# Reading a Strand-and-Helix Interface on a LytTR Domain

The target is the DNA-binding domain of a LytTR family transcriptional regulator from Paenibacillaceae, a type of domain that bacterial regulators use to grip DNA. The surface covered by the binder begins at the target's first strand, Met1 to Leu6, and takes in the neighboring strand residues Phe20, Lys21 and Trp22. Asn17 and Ser18 lie at one side; the Val56-Leu57 loop and the helix bearing Asp61, Gln64, Ala65 and Leu66 lie at another. Much of this surface is greasy, with Trp22 its largest aromatic feature, but charged and polar groups are scattered through it.

Target sequence: MRLQILGLKVSGRTGDNSDFKWIDLDDVNYINLYRPSKSAEQIPVYHTSGGDFIPVLTLKDLSQALKPHGFIRMEKSTIVNRNRIKARKCSRTEIKIEFVDSCELSVSRRSRIK

The binder is a 75-residue miniprotein. Its strand 4, roughly residues 40 to 48, runs along the target's first strand and shares backbone hydrogen bonds with it. Its helix 1 lies over Trp22, Phe20 and Asn17.

Starting binder sequence: NKVRRFMIAGKDGRGPRFDVEIEELPNDVIAITFRSEELGRVFLVLPPAREFERQFEAALDALRRYYPDGVENVN

Backbone model:
Amino acid sequence: MRLQILGLKVSGRTGDNSDFKWIDLDDVNYINLYRPSKSAEQIPVYHTSGGDFIPVLTLKDLSQALKPHGFIRMEKSTIVNRNRIKARKCSRTEIKIEFVDSCELSVSRRSRIK
Amino acid sequence: NKVRRFMIAGKDGRGPRFDVEIEELPNDVIAITFRSEELGRVFLVLPPAREFERQFEAALDALRRYYPDGVENVN
Repeated sequence: MRLQILGLKVSGRTGDNSDFKWIDLDDVNYINLYRPSKSAEQIPVYHTSGGDFIPVLTLKDLSQALKPHGFIRMEKSTIVNRNRIKARKCSRTEIKIEFVDSCELSVSRRSRIK
Repeated sequence: NKVRRFMIAGKDGRGPRFDVEIEELPNDVIAITFRSEELGRVFLVLPPAREFERQFEAALDALRRYYPDGVENVN
């Protein structure tokens, strides 16, 4: 059974319902926060093999809702799809994650040594 | 956790059937699932409650390609 989730386009929006697209959840590598402008507001973004999309939820709520689907919170600002991880490389200061589509993500390794 | 279940289908029985499930999650989040065994697909919408109507309508619009003659009895 193929699972798709509704996401909002990052760019090229017209302001109507066509701005929403079905995203294959299996194509999502990770979700993090970005600032779309110089505003103080950060919003979550799905990073997929087919581009970037915005959920409407907060990162906390999204983490909770997607946990049954293999998504884990790696730090306060990043949710990673465990099912898309190809390789991990740990160093003293970071964990580098390579996804099956060769996308890469680095996350901080701060408190994990304690 | 309140759960509502119903089905949608195309006009005159055309197009696939979707079993729809609406579940209230913590923190005023709603999970909407459209499941079609015929298509082998599950479509998930995760709006906050204040966005429910808007995102439900957007989801139906995005499923419209499966229903050339329109959708009947959505609720």

All structures and binding effects described here are computed estimates, and only experiments could confirm them. Each round altered the best design so far, called the baseline, and a swap was kept only if the altered design was predicted to bind better.

## 1. Asn73Ile

Asn73Ile and predicted binding to the target: downward. The baseline stayed as it was. Asn73 sat in the loop near the binder's C-terminal end and had no lasting contact with the target. With Ile73 the model could not settle on a reliable placement, so no new contact can be read. A plausible inference is that a greasy side chain gained nothing where no target partner was at hand.

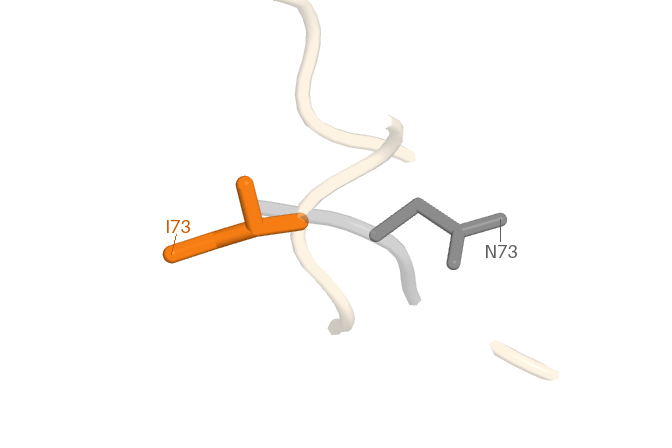
Asn73Ile in close-up, with the old side chain gray and the new one orange; target residues are blue in these views, but none lies near enough to be drawn here. Dashes in these pictures mark polar contacts in a single prediction; the description keeps to bonds found in a majority of the models.

## 2. Leu44Phe

Leu44Phe was a large predicted loss for binding, and it was dropped. Leu44, in the middle of strand 4, rested on the target's Leu3, while its backbone hydrogen-bonded with Gln4 and Leu6. The model gave no trustworthy arrangement for Phe44, so the fate of those contacts is unknown. The likely problem was size: a bulky aromatic ring in a place that had held a medium-sized side chain.

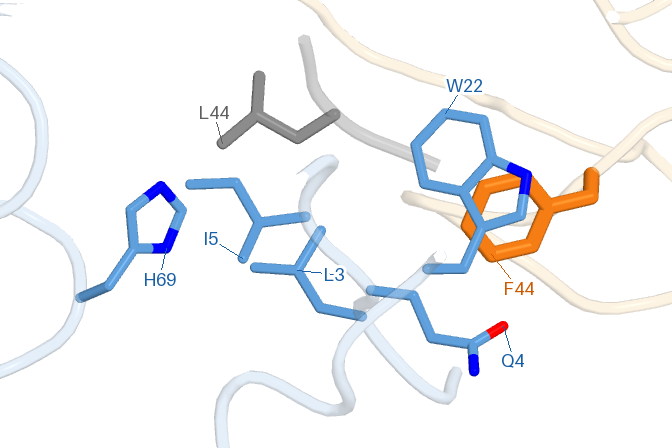
Leu44Phe, laid onto the earlier design's pose, near the target's Leu3, Gln4, Ile5 and Trp22.

## 3. Val42Ile and Phe43Met

As for Val42Ile with Phe43Met, the binder ended up binding far worse by prediction, and the baseline was unchanged. Val42 had touched the target's Met1 and Leu3 and paired through its backbone with Arg2 and Gln4. Phe43 had lain against Gln4 and Trp22. Neither replacement was placed with confidence. Losing an aromatic ring beside Trp22 may have mattered, but the two swaps came together and the blame cannot be divided.

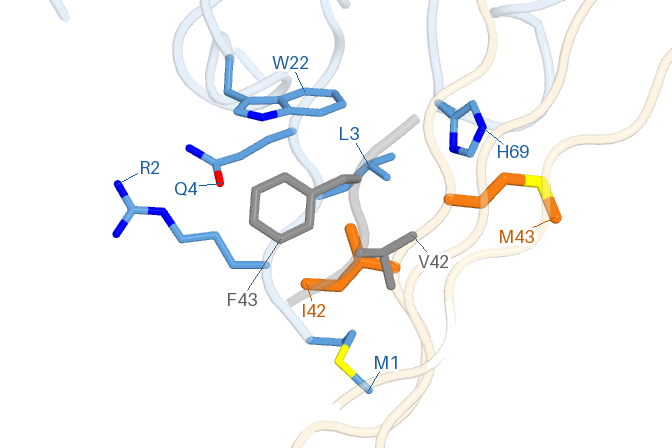
Val42Ile and Phe43Met, laid onto the earlier design's pose, near the target's Met1, Arg2, Leu3, Gln4 and Trp22.

## 4. Leu46Phe

Leu46Phe and modelled binding to the target: steeply downward. The swap was not kept. Leu46, further along strand 4, filled a greasy spot formed by the target's Ile5, Leu57 and Ala65. No dependable pose emerged for Phe46. Phenylalanine is also greasy, so its greater bulk is the likelier difficulty.

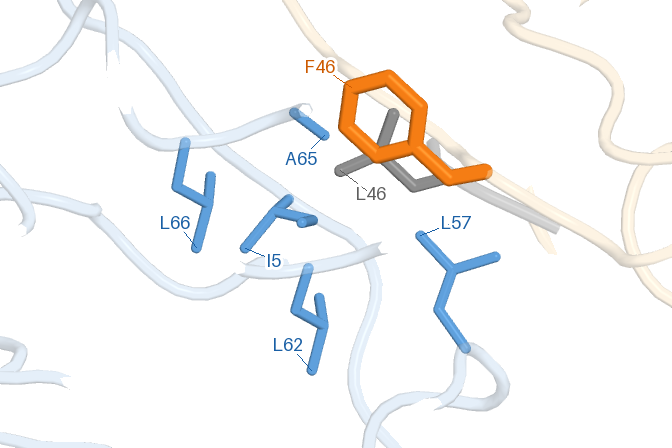
Leu46Phe beside the target's Ile5, Leu57, Leu62, Ala65 and Leu66.

## 5. Tyr66Glu

Tyr66Glu was a predicted gain for binding, and Glu66 joined the baseline. Tyr66, towards the end of helix 1, had made no steady contact with the target. Glu66 did little more, only grazing Trp22. Nearby, however, the side chain of the binder's Arg65 now hydrogen-bonded to the backbone of the target's Asn17. That new bond may account for part of the gain, though the direct contacts at position 66 do not.

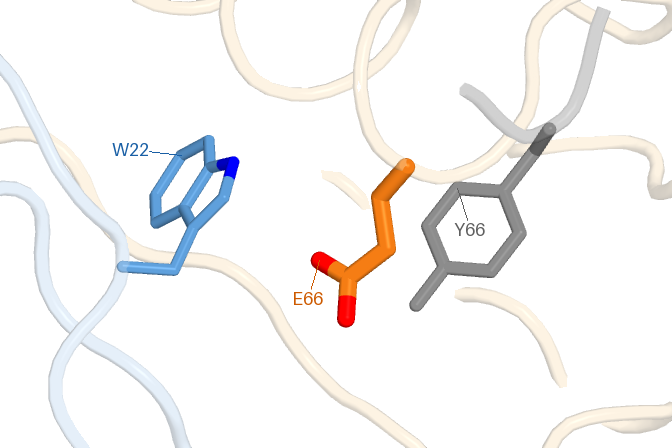
Tyr66Glu near the target's Trp22, with the old binder laid onto the new pose.

## 6. Val42Glu and Glu51Met

As for Val42Glu with Glu51Met, the binder ended up with better predicted binding, and both swaps were carried forward. Glu42 kept every contact Val42 had made: against the target's Met1 and Leu3, and through the backbone with Arg2 and Gln4. In the loop before helix 1, Met51 touched Val56 just as Glu51 had. An acidic side chain near the target's Arg2 is reasonable charge chemistry, and a greasy one suits Val56, but the contact pattern did not change and the pair was never separated.

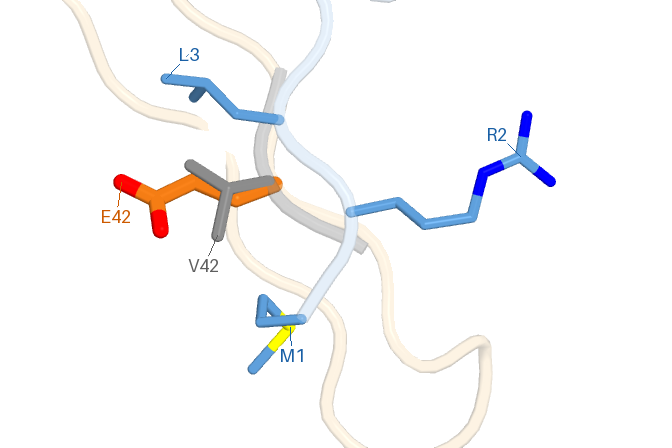
Val42Glu beside the target's Met1, Arg2 and Leu3.

## 7. Leu46Met

Leu46Met and expected binding to the target: downward. The baseline kept Leu46. Met46 still lay against the target's Leu57 and Ala65, so the direct contacts looked alike. Elsewhere, Val29 lost its contact with Leu57, and both Pro48 and Met51 came away from Val56. Phe34 touched Trp22 and the backbone of Ala59 hydrogen-bonded to it, without making up the difference. Methionine's longer, more flexible chain may have filled the spot less neatly.

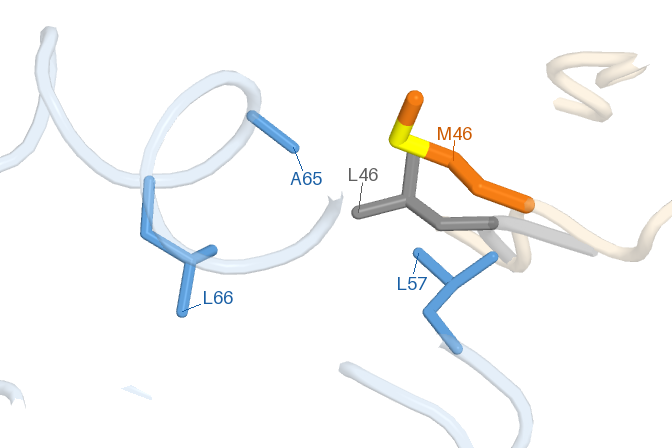
Leu46Met beside the target's Leu57, Ala65 and Leu66.

## 8. Val29Lys

Val29Lys was a predicted loss for binding, so valine stayed. Val29, on strand 3, had rested against the target's Leu57 and Asp61. Lys29 formed a salt bridge with Asp61, a sensible pairing of opposite charges, but gave up the contact with Leu57. Met51 also lost its hold on Val56. The inference is that one charge pair at this position did not repay the greasy contact it replaced.

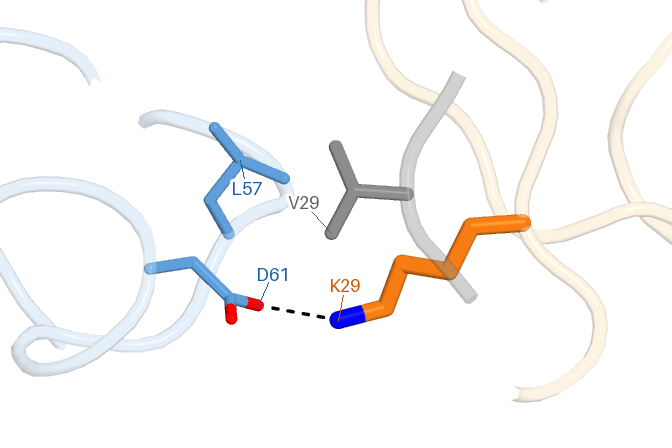
Val29Lys beside the target's Leu57 and Asp61.

## 9. Arg41Lys

As for Arg41Lys, the binder ended up binding worse in the prediction, and the swap was set aside. Arg41, on strand 4, both touched the target's Gln4 and hydrogen-bonded to it. Lys41 kept the touch but lost the hydrogen bond, although the positive charge was the same. A backbone hydrogen bond between Leu44 and Leu6 also disappeared, as did contacts from Val29 to Leu57 and from Pro48 to Val56. Lysine has fewer hydrogen-bonding groups than arginine, which may be why it served less well.

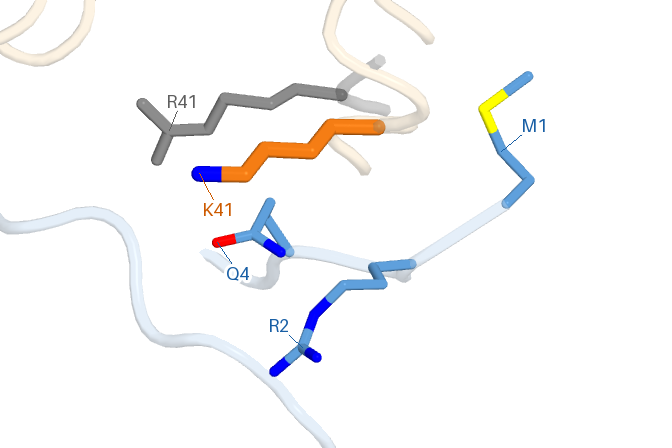
Arg41Lys beside the target's Met1, Arg2 and Gln4.

## 10. Phe43Gln

Phe43Gln and predicted binding to the target: steeply downward. Phe43 remained in the baseline. Its ring had lain against the target's Gln4 and Trp22; Gln43 could not be placed reliably. This round altered position 43 alone, so the loss belongs to this swap. Replacing an aromatic side chain with a polar one beside Trp22 probably removed a valuable greasy contact.

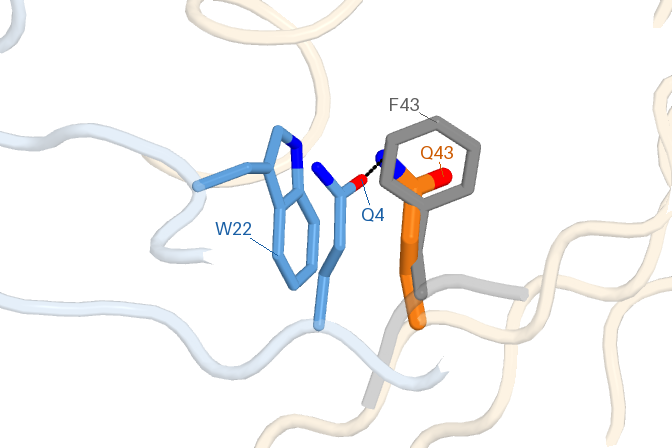
Phe43Gln beside the target's Gln4 and Trp22.

## 11. Leu44Glu

Leu44Glu was a severe loss for binding, as modelled, and it was rejected. In the baseline, Leu44 now touched both Leu3 and Ile5 of the target, alongside its backbone bonds with Gln4 and Leu6. Glu44 had no dependable pose. A negative charge facing two greasy residues is a poor match, which probably explains the result.

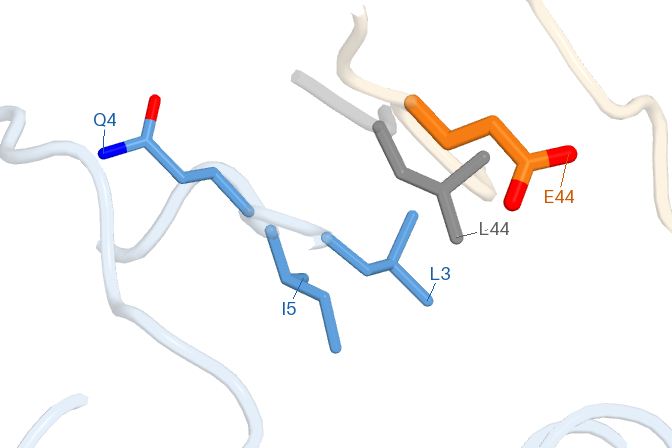
Leu44Glu beside the target's Leu3, Gln4 and Ile5.

## 12. Leu63Val

As for Leu63Val, the binder ended up binding far worse by computed estimate, and Leu63 was retained. This helix 1 residue had lain against the target's Trp22. Val63 was not positioned with confidence. Valine is just as greasy but smaller, so a poorly filled space beside the tryptophan is a fair guess.

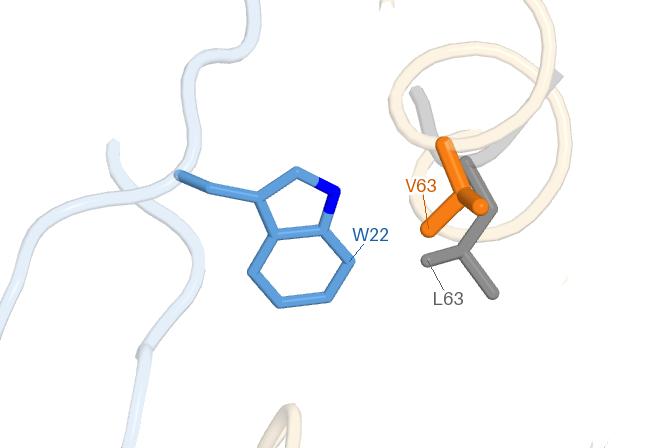
Leu63Val beside the target's Trp22.

## 13. Glu57Arg

Glu57Arg and computed binding to the target: downward. The baseline was unchanged. Glu57, on helix 1, came only marginally near the target's Asn17, and Arg57 did the same. Phe34 gained a contact with Trp22 while Met51 lost one with Val56. These small shifts do not clearly explain the weaker prediction.

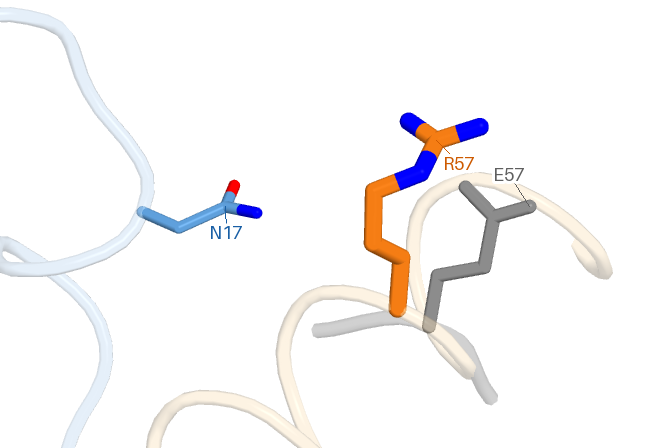
Glu57Arg near the target's Asn17.

## 14. Val45Ile and Ala62Glu

Val45Ile with Ala62Glu was a heavy predicted loss for binding, and neither swap was kept. Val45, on strand 4, had touched the target's Leu6 and Trp22; Ala62, on helix 1, had also touched Trp22. Neither new side chain had a reliable pose. A larger, charged residue in place of the small Ala62 looks the riskier change, but the round could not separate the two.

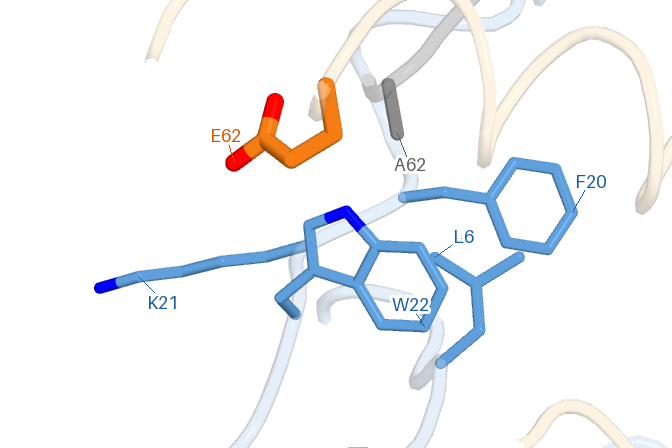
Ala62Glu beside the target's Leu6, Phe20, Lys21 and Trp22.

## 15. Pro47Ser

As for Pro47Ser, the binder ended up binding far better by prediction, and Ser47 entered the baseline. At the end of strand 4, Pro47 had only skimmed the target's Val56 and Leu57, and Ser47 did no more. The changes lay around it: Leu46 now touched Ile5 and Leu66, and Asn27 hydrogen-bonded to Asp61, while Arg65 lost its bond to the backbone of Asn17. Proline is rigid and serine is not, so the strand may have been freer to settle against the target.

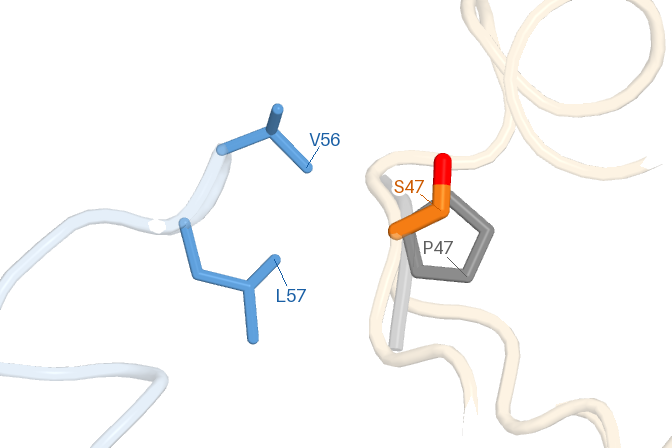
Pro47Ser near the target's Val56 and Leu57.

## 16. Ser47Ala

Ser47Ala and predicted binding to the target: essentially no change. Ser47 stayed in the baseline. Ala47 skimmed Val56 and Leu57 just as serine had. Since alanine has no hydroxyl group, that group was probably not the source of the previous round's gain; the absence of proline, common to both variants, fits better.

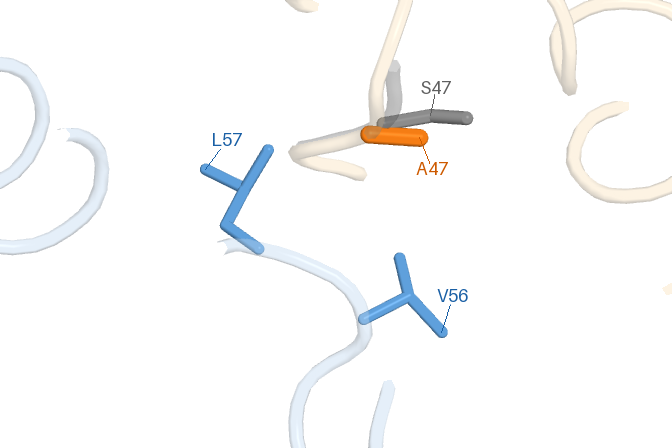
Ser47Ala near the target's Val56 and Leu57.

## 17. Arg65Glu

Arg65Glu was binding-neutral, as far as the model could tell, and Arg65 stayed. Near the end of helix 1, Arg65 touched the target's Ser18 and hydrogen-bonded to the backbone of Phe20, but sat close to the like-charged Lys21. Glu65 gave up those two contacts and formed a salt bridge with Lys21. The exchange of one set of interactions for another seems to have come out roughly even.

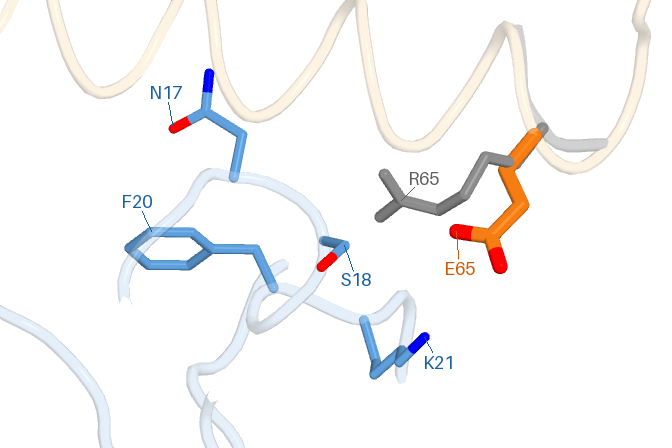
Arg65Glu beside the target's Asn17, Ser18, Phe20 and Lys21.

## 18. Ala62Pro

As for Ala62Pro, the binder ended up binding far worse in the prediction, and Ala62 was kept. Pro62 still touched the target's Trp22, but Arg65 lost its hydrogen bond to the backbone of Phe20 and moved away from Lys21. Proline commonly disrupts helices, and Ala62 lies within one, so a disturbed helix is the likeliest reason.

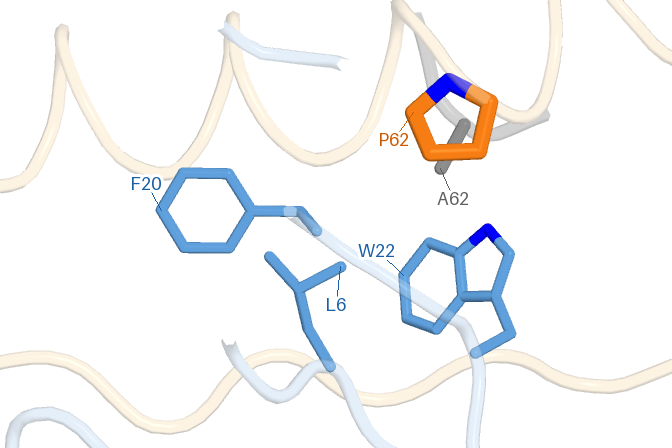
Ala62Pro beside the target's Leu6, Phe20 and Trp22.

## The final design

The overall best was the design from Round 15, carrying Tyr66Glu, Val42Glu, Glu51Met and Pro47Ser. It was predicted to bind far better than the starting binder.

Final binder sequence: NKVRRFMIAGKDGRGPRFDVEIEELPNDVIAITFRSEELGREFLVLSPARMFERQFEAALDALRREYPDGVENVN

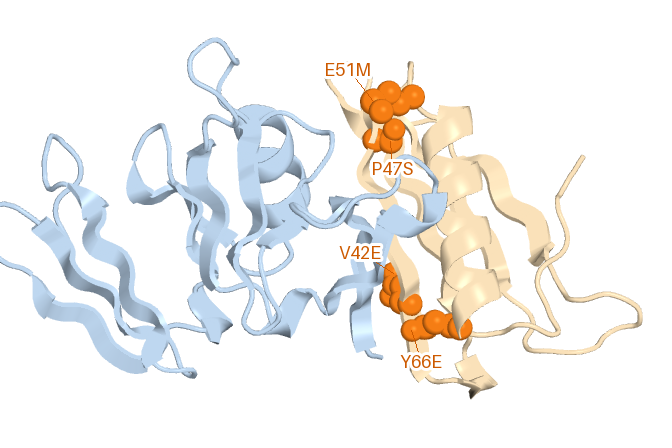
The whole final complex, with the target pale blue, the binder pale orange, and the side chains that differ from the start shown as orange spheres.

## What this target wants from a binder

The predictions favor a strand laid along the target's first strand, with well-sized greasy side chains on it. Leucine is preferred at position 44, where both phenylalanine and glutamate failed badly, and at 46, where methionine was worse and phenylalanine far worse. Position 43 needs its aromatic ring against Trp22: glutamine alone was very costly, while methionine was tried only in company. Arginine at 41 outdid lysine, and valine at 29 outdid a lysine that gained a salt bridge.

Position 47 should avoid proline; serine and alanine served equally well. On the helix, Trp22 favors leucine at 63 and alanine at 62, where proline was ruinous and glutamate remains suspect because it came with Val45Ile. Position 65 accepted either charge, with different partners. Glutamate is favored over tyrosine at 66 and over arginine at 57, though the contacts explain neither preference well. Glutamate at 42 and methionine at 51 helped as a pair, with their separate shares unknown. Above all, the predictions warn against forcing bulk or charge into the greasy strand positions, and against trimming the side chains that cover Trp22.